# Substitutions in a minibinder against DNA-binding protein HB1

Target, DNA-binding protein HB1: MAYNKSDLVSKIAQKSNLTKAQAEAAVNAFQDVFVEAMKSGEGLKLTGLFSAERVKRAARTGRNPRTGEQIDIPASYGVRISAGSLLKKAVTE

Starting binder: STIRMRVTVTPAKGKKGKMSAKQRRMARRITRDAQRLIDEGNASGTERDKQSGIVMAIMTLAELAAPAELADMEVEVDFTEISEDEAAHQ

The two are predicted to dock like this:
């Protein structure tokens, strides 16, 4: 089961000898910086762990996979996610 | 408003091939875990919690890209804000 924000805060406090309040403040700041990086188009790269970069998508039509209904999909921005070498090593055996 | 997440897994640049049944099961599991994080943020309703859901979902999807079985795949994700009426009809 994936960690949520609360799980992450607890684990960081445990590993860092920070109080839970201090760890939460650090995680909140990380979230703010992450969102700023995505909004600016700069993206975020944590070498070894992962990268997230904003990508532009053209407008198109698609279908709801549950209902089959055709929907219009406007031009938008997405996030491309790549795993870094440390993360890939961690999940290999 | 409500955050919608859509995940796309495609062959990496210069690679070809379809996902195997095992790869599809792995992708579905990790996408479901990421979707739960989005759903938690939406249920809270605050903008801060919706953003937290997005950030945690992205990091969960990075796990999707890590296994050797998916090394030749790119993971892309879209987040859009939709109205409550649109969410009810999805």
């Amino acid at each position: 089961m994936a960690y949520n924000k609360s799980d992450l805060v607890s684990k960081i406090a445990q590993k860092s000898n920070l109080t839970k309040a201090q760890a939460e403040a650090a995680v909140n700041a990380f979230q703010d910086v992450f969102v700023e990086a995505m909004k600016s188009g700069e993206g975020l790269k944590l070498t070894g762990l992962f990268s997230a970069e904003r990508v532009k998508r053209a407008a198109r039509t698609g279908r709801n996979p549950r209902t089959g209904e055709q929907i219009d999909i406007p031009a938008s921005y997405g996030v491309r996610i790549s795993a870094g070498s440390l993360l890939k090593k961690a999940v290999t055996e | 408003s409500t955050i919608r997440m859509r995940v796309t897994v495609t062959p990496a640049k210069g690679k070809k091939g379809k996902m195997s049944a095992k790869q599809r099961r792995m992708a579905r599991r990790i996408t479901r875990d990421a979707q739960r994080l989005i759903d938690e943020g939406n249920a809270s309703g605050t903008e801060r919690d919706k953003q937290s859901g997005i950030v945690m979902a992205i990091m969960t999807l990075a796990e999707l890209a890590a296994p050797a079985e998916l090394a030749d795949m790119e993971v892309e994700v879209d987040f859009t804000e939709i109205s409550e009426d649109e969410a009810a009809h999805q």

All structures and outcomes described here are computed predictions rather than measurements, and real binding may differ.

## Round 1: A65H

A65H is predicted to reduce target engagement relative to the starting design, which remains the parent sequence. Binder A65, in helix 2, lightly brushes target I81, A83 and K88. With histidine there, the binder cannot be placed reliably on the target, possibly because the site has little room for a ring.

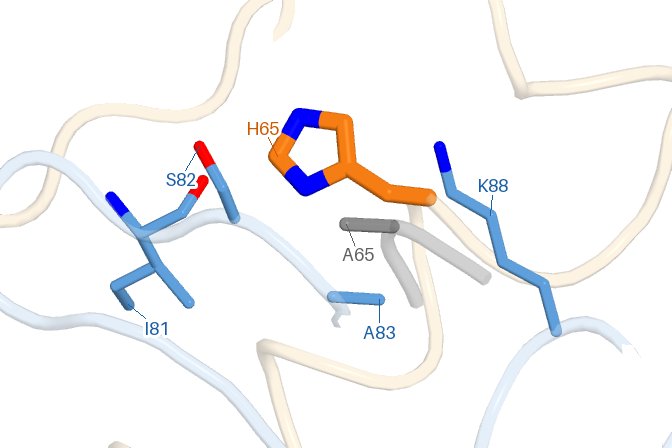
A65H, with the old side chain in gray, the new one in orange and target I81, S82, A83 and K88 in blue. Throughout, dashed lines are the polar contacts of just the one model drawn; only those that persist from model to model count as bonds in the text.

## Round 2: R48N

R48N leaves the modelled complex about as stable as before and is not retained. In helix 2, asparagine removes a positive charge near target K5, keeps the backbone hydrogen bond to target Q31 and adds another bond to that residue. Binder S52 loses its hydrogen bonds to both target residues, which may cancel the benefit.

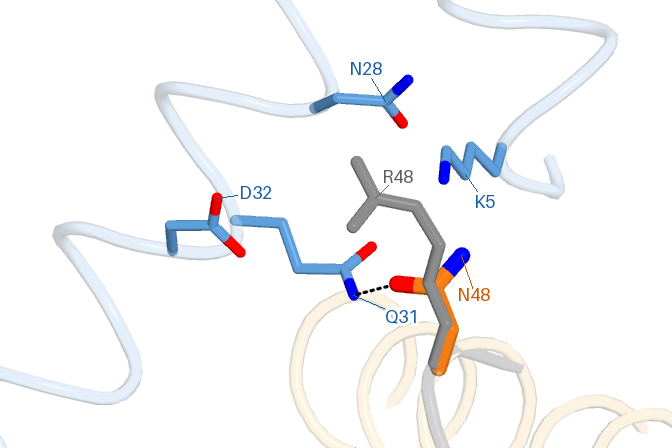
R48N beside target K5, N28, Q31 and D32.

## Round 3: Q51R

The predicted effect of Q51R on binding, judged against the parent sequence, is a reduction, so glutamine stays. Binder Q51, in helix 2, rests against target V35, whereas the variant has no dependable bound arrangement. A longer, charged side chain may suit this nonpolar neighbor poorly.

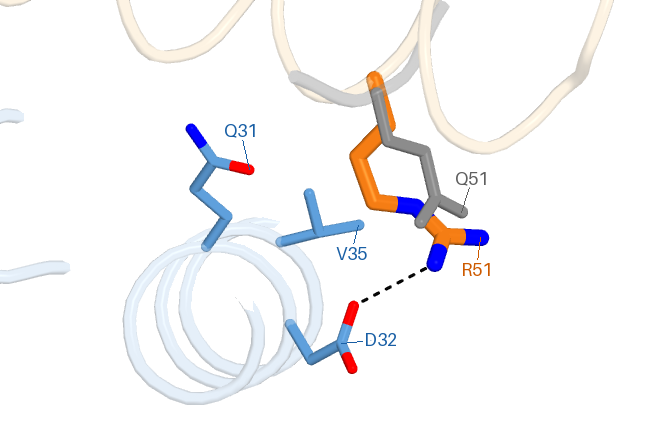
Q51R near target Q31, D32 and V35.

## Round 4: L37E

Swapped into the parent sequence, L37E impairs predicted binding and is discarded. Binder L37, in helix 1, lies against target N4. Glutamate leaves the binder's placement uncertain, suggesting that a carboxylate is a poor replacement for leucine's nonpolar surface.

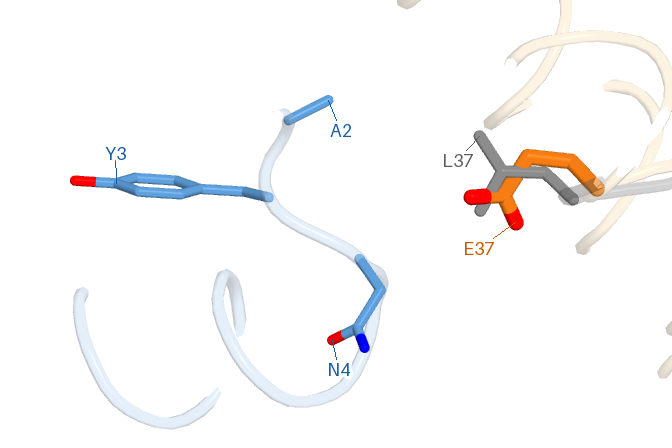
L37E alongside target A2, Y3 and N4.

## Round 5: M26R

With M26R, computed target engagement improves, and the variant becomes the parent sequence. Binder M26, in helix 1, has no persistent target contact, while arginine just reaches target V91. So faint a contact does not by itself explain the gain.

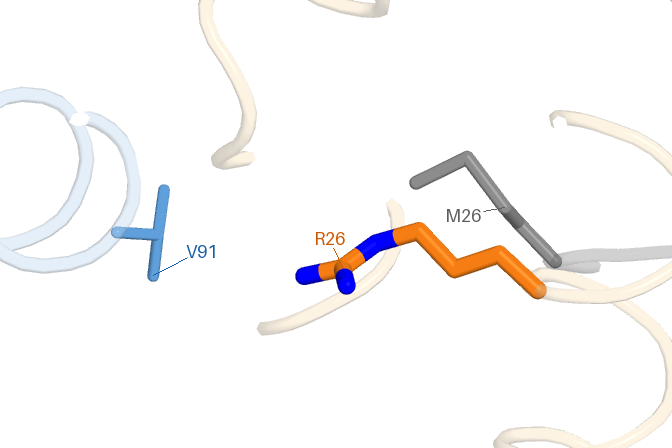
M26R with target V91.

## Round 6: L70T

L70T is expected to destabilize the complex and is dropped. Neither side chain at this helix 2 position contacts the target consistently, so the interface offers no explanation. Threonine's weaker preference for helices may contribute.

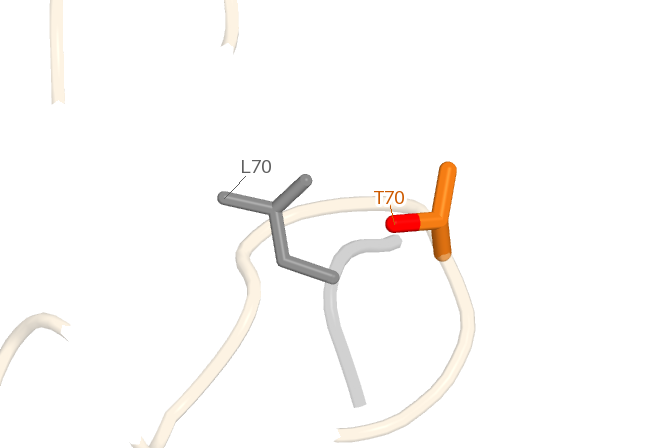
L70T, with no target residue close enough to show.

## Round 7: L37I

Judged against the parent sequence, L37I reduces predicted binding, so leucine stays. Isoleucine gives up the contact with target N4 and only grazes target A2 and Y3, while binder T60 loses its contact with A2. Together with L37E, this suggests that leucine's shape matters as well as its hydrophobicity.

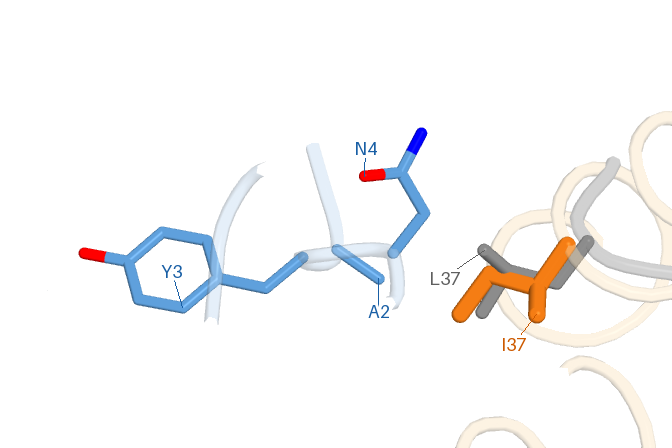
L37I near target A2, Y3 and N4.

## Round 8: T8N/V55M

Introducing T8N/V55M boosts predicted binding, and both substitutions are carried forward. In helix 2, binder V55 meets only target F34, whereas the longer, flexible methionine extends across F30, Q31 and F34 on the target helix. Binder position 8, in strand 1, has no lasting target contact in either form. V55M is therefore the likelier cause, although neither substitution is tested alone.

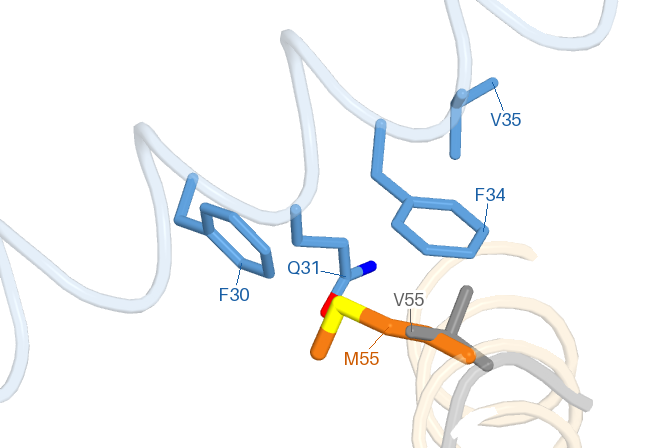
V55M among target F30, Q31, F34 and V35.

## Round 9: E84D

Modelled target engagement with E84D is comparable to that of the parent sequence, which is kept. The substitution shortens a helix 3 side chain while preserving its charge, and neither version steadily touches the target.

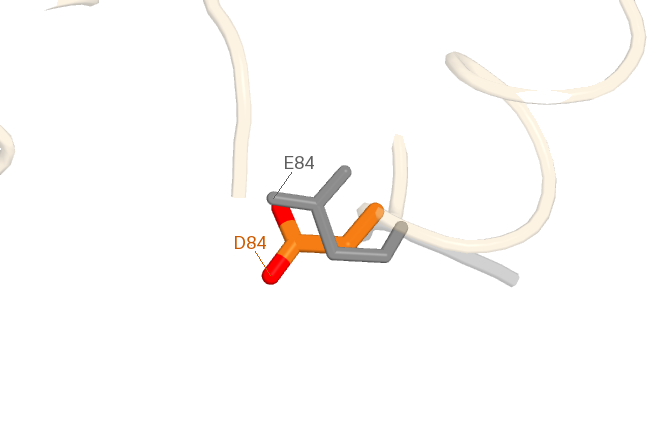
E84D, with no target residue near enough to draw.

## Round 10: R48W/M55I

R48W/M55I strongly destabilizes the predicted complex and is rejected. In the current parent sequence, binder R48 forms a salt bridge with target D32. Tryptophan lies against target N28, Q31 and D32 but cannot pair charges. Isoleucine at binder position 55 no longer reaches target F30. Binder S52 also loses target K5, and binder M56 loses target Y3. Either substitution, or both, could be responsible.

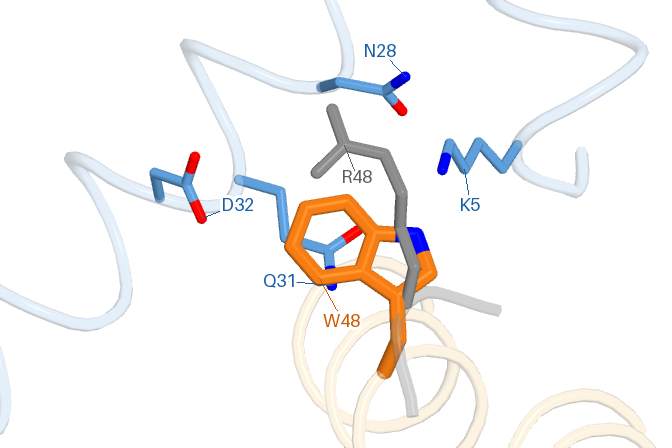
R48W beside target K5, N28, Q31 and D32.

## Round 11: V75W

The computed effect of V75W is a reduction in binding, and valine is retained. Both residues, in strand 2, share a backbone hydrogen bond with target I81. Binder F79 gains a backbone bond to target Y77, but binder E74 loses its salt bridge to target R80, and binder V77 loses side-chain contact with target V79. The bulky indole may shift how the paired strands sit.

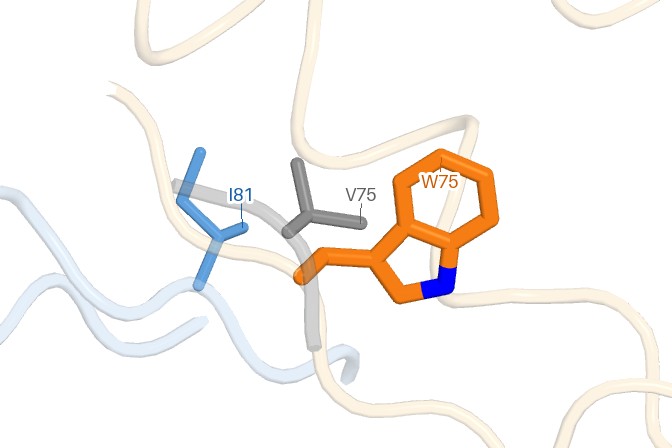
V75W next to target I81.

## Round 12: P67V

Placed in the parent sequence, P67V greatly boosts predicted binding and is carried forward. Binder P67, in helix 2, only skims target V91, whereas valine settles against it. Binder R26 now also lies against V91 and hydrogen-bonds to its backbone, and binder A65 closes on target I81. Proline cannot donate a helical hydrogen bond, so replacing it may help the helix seat while adding hydrophobic contact.

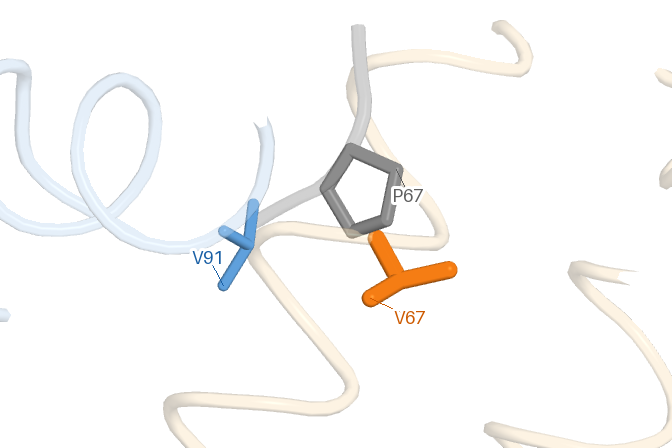
P67V with target V91.

## Round 13: M56L/V77I

M56L/V77I lowers expected target engagement and is not adopted. Binder M56, in helix 2, spans target Y3, N4, K5 and L8, but leucine misses Y3 and L8. In strand 2, isoleucine keeps the backbone bond to target V79 but loses the side-chain contact. Binder L61 and A65 also part from target I81 and S82, respectively. The contributions of the two substitutions cannot be separated.

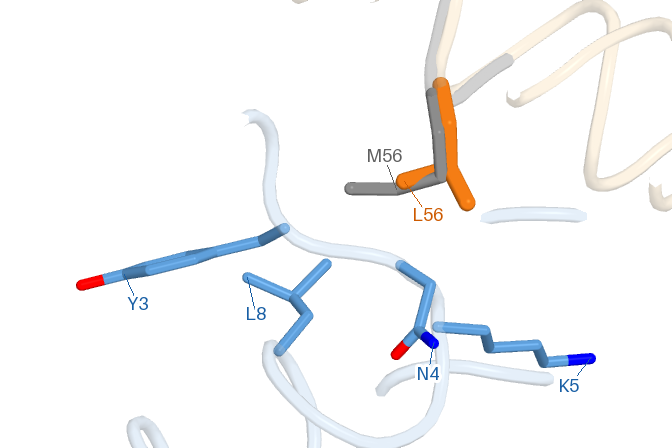
M56L among target Y3, N4, K5 and L8.

## Round 14: R36W

R36W leaves the predicted stability of the complex essentially unchanged, and arginine stays. Binder R36, in helix 1, has only a glancing contact with target M1. In the variant, both the tryptophan and binder E40 meet target N4, but added contact here apparently brings little.

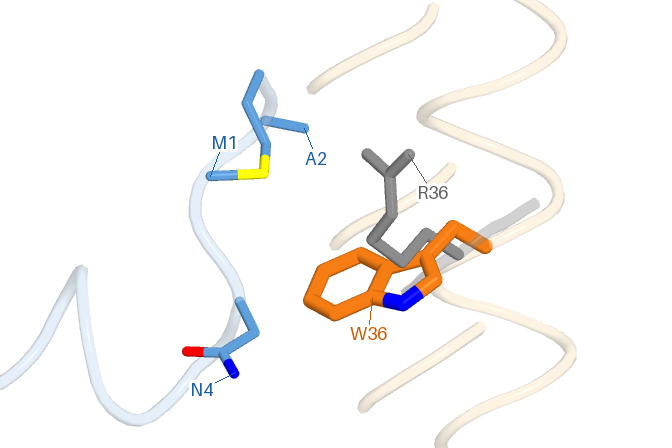
R36W near target M1, A2 and N4.

## Round 15: E69N

The modelled effect of E69N on binding is neutral, so the parent sequence stands. In helix 2, asparagine preserves glutamate's hydrogen bond to the backbone of target A83, but loses the salt bridge to target K88 and the close fit against both residues. Binder L70 shifts from target T92 to K88, perhaps compensating, while binder V77 loses target I81. The salt bridge appears dispensable.

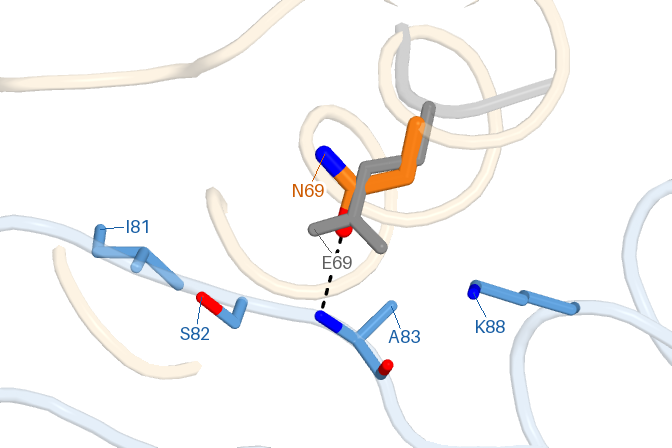
E69N alongside target I81, S82, A83 and K88.

## Round 16: D33V/M56I

Swapped into the parent sequence, D33V/M56I severely impairs predicted binding and is discarded. In helix 1, valine still touches target A2 but cannot make aspartate's hydrogen bond to its backbone. Isoleucine at binder position 56 only brushes target Y3, K5 and L8, and binder T60 loses target A2. Both the missing bond and the shorter, branched isoleucine may contribute.

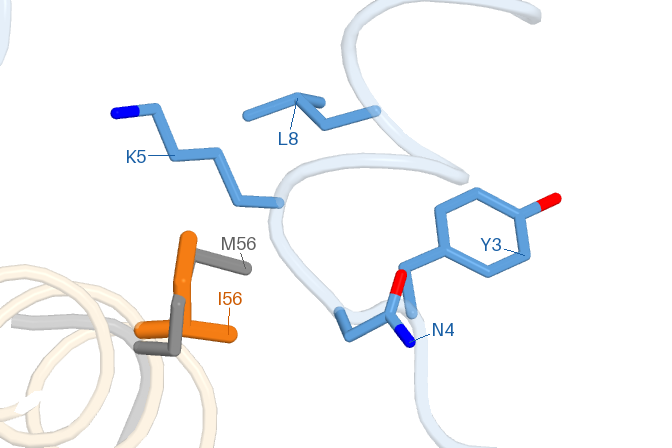
M56I with target Y3, N4, K5 and L8.

## Round 17: M56F

Computed target engagement falls sharply with M56F, so methionine stays. Phenylalanine maintains contact with target N4, K5 and L8 but loses Y3. This single substitution isolates binder position 56 and suggests that a rigid ring cannot follow the surface as flexible methionine does.

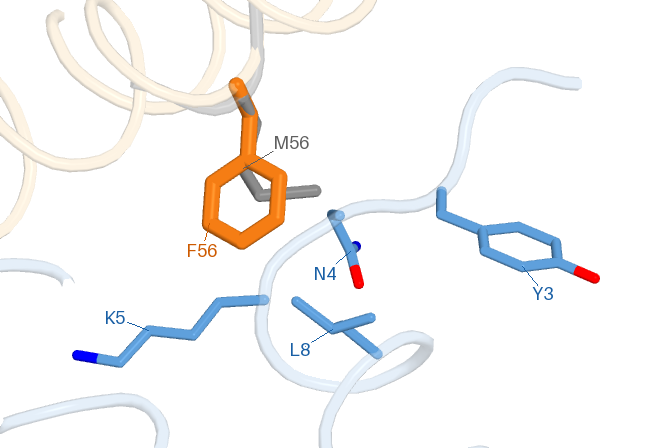
M56F beside target Y3, N4, K5 and L8.

## Round 18: R48D

R48D leaves the expected stability of the complex about the same and is not retained. Aspartate turns the like-charge pairing with target K5 into a salt bridge and adds a hydrogen bond to target Q31. However, arginine's contacts with target N28 disappear, as does the bond from binder S52 to Q31. As with R48N, gains and losses seem to balance.

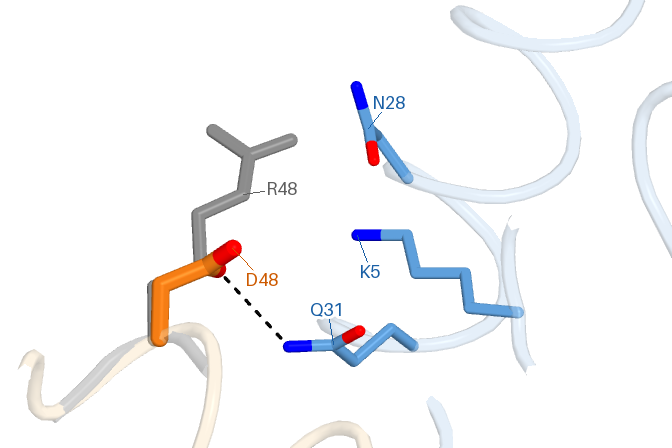
R48D near target K5, N28 and Q31.

## Round 19: M56W/E69F

The predicted effect of M56W/E69F is a large reduction in binding, and the pair is rejected. Tryptophan keeps target K5 and L8 but loses Y3 and N4. Phenylalanine touches target K88 without glutamate's salt bridge or its bond to target A83. Binder D33, L37 and R48 also lose interactions with target A2, N4 and Q31, respectively. The M56F result makes the tryptophan a plausible cause, though E69F may contribute.

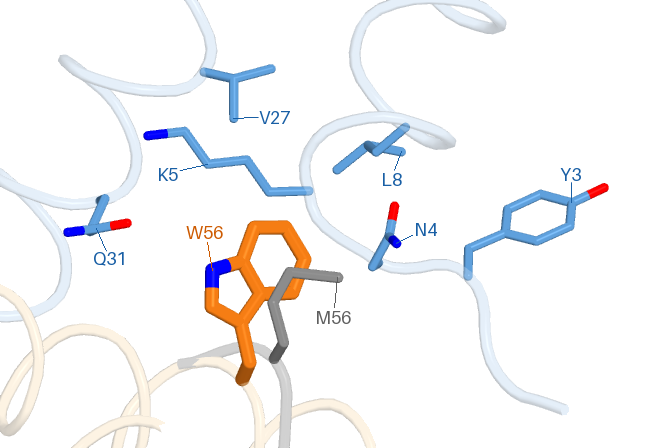
M56W among target Y3, N4, K5, L8, V27 and Q31.

## Final design: T8N/M26R/V55M/P67V

The best design is the parent sequence established in round 12. It is predicted to bind far better than the starting design, with a confidently modelled interface.

Final binder: STIRMRVNVTPAKGKKGKMSAKQRRRARRITRDAQRLIDEGNASGTERDKQSGIMMAIMTLAELAAVAELADMEVEVDFTEISEDEAAHQ

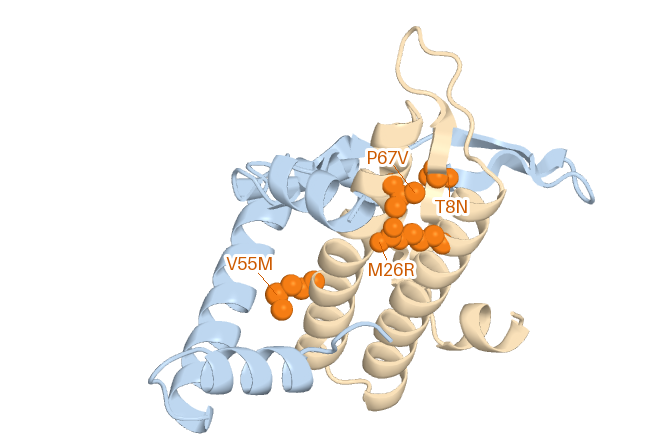
The final complex, with the target in pale blue, the binder in pale orange and the side chains of T8N/M26R/V55M/P67V as orange spheres.

The predictions favor a binder whose helix 2 presents closely fitted nonpolar side chains. Flexible methionines suit position 55, against target F30, Q31 and F34, and position 56, against target Y3, N4, K5 and L8. Alanine is preferred to histidine at 65, and valine strongly to proline at 67, where it meets target V91 alongside binder R26. Binder I58, M59, L61, A62 and A66 extend this face, although they are never varied.

Around this core, the predictions favor binder L37 against target N4, Q51 against target V35, and leucine at 70. Binder strand 2 pairs with target Y77, V79 and I81 through F79 and the compact V77 and V75, while its acidic E76 and D78 complement the patch formed by target R57 and R80. Binder position 48 accepts arginine, asparagine or aspartate, and 69 accepts glutamate or asparagine.

The predictions disfavor replacing binder M56, since every branched or aromatic variant there fares worse, though only phenylalanine is tested alone. They also argue against glutamate or isoleucine at 37, arginine at 51, threonine at 70, tryptophan at 75 and the R48W/M55I combination.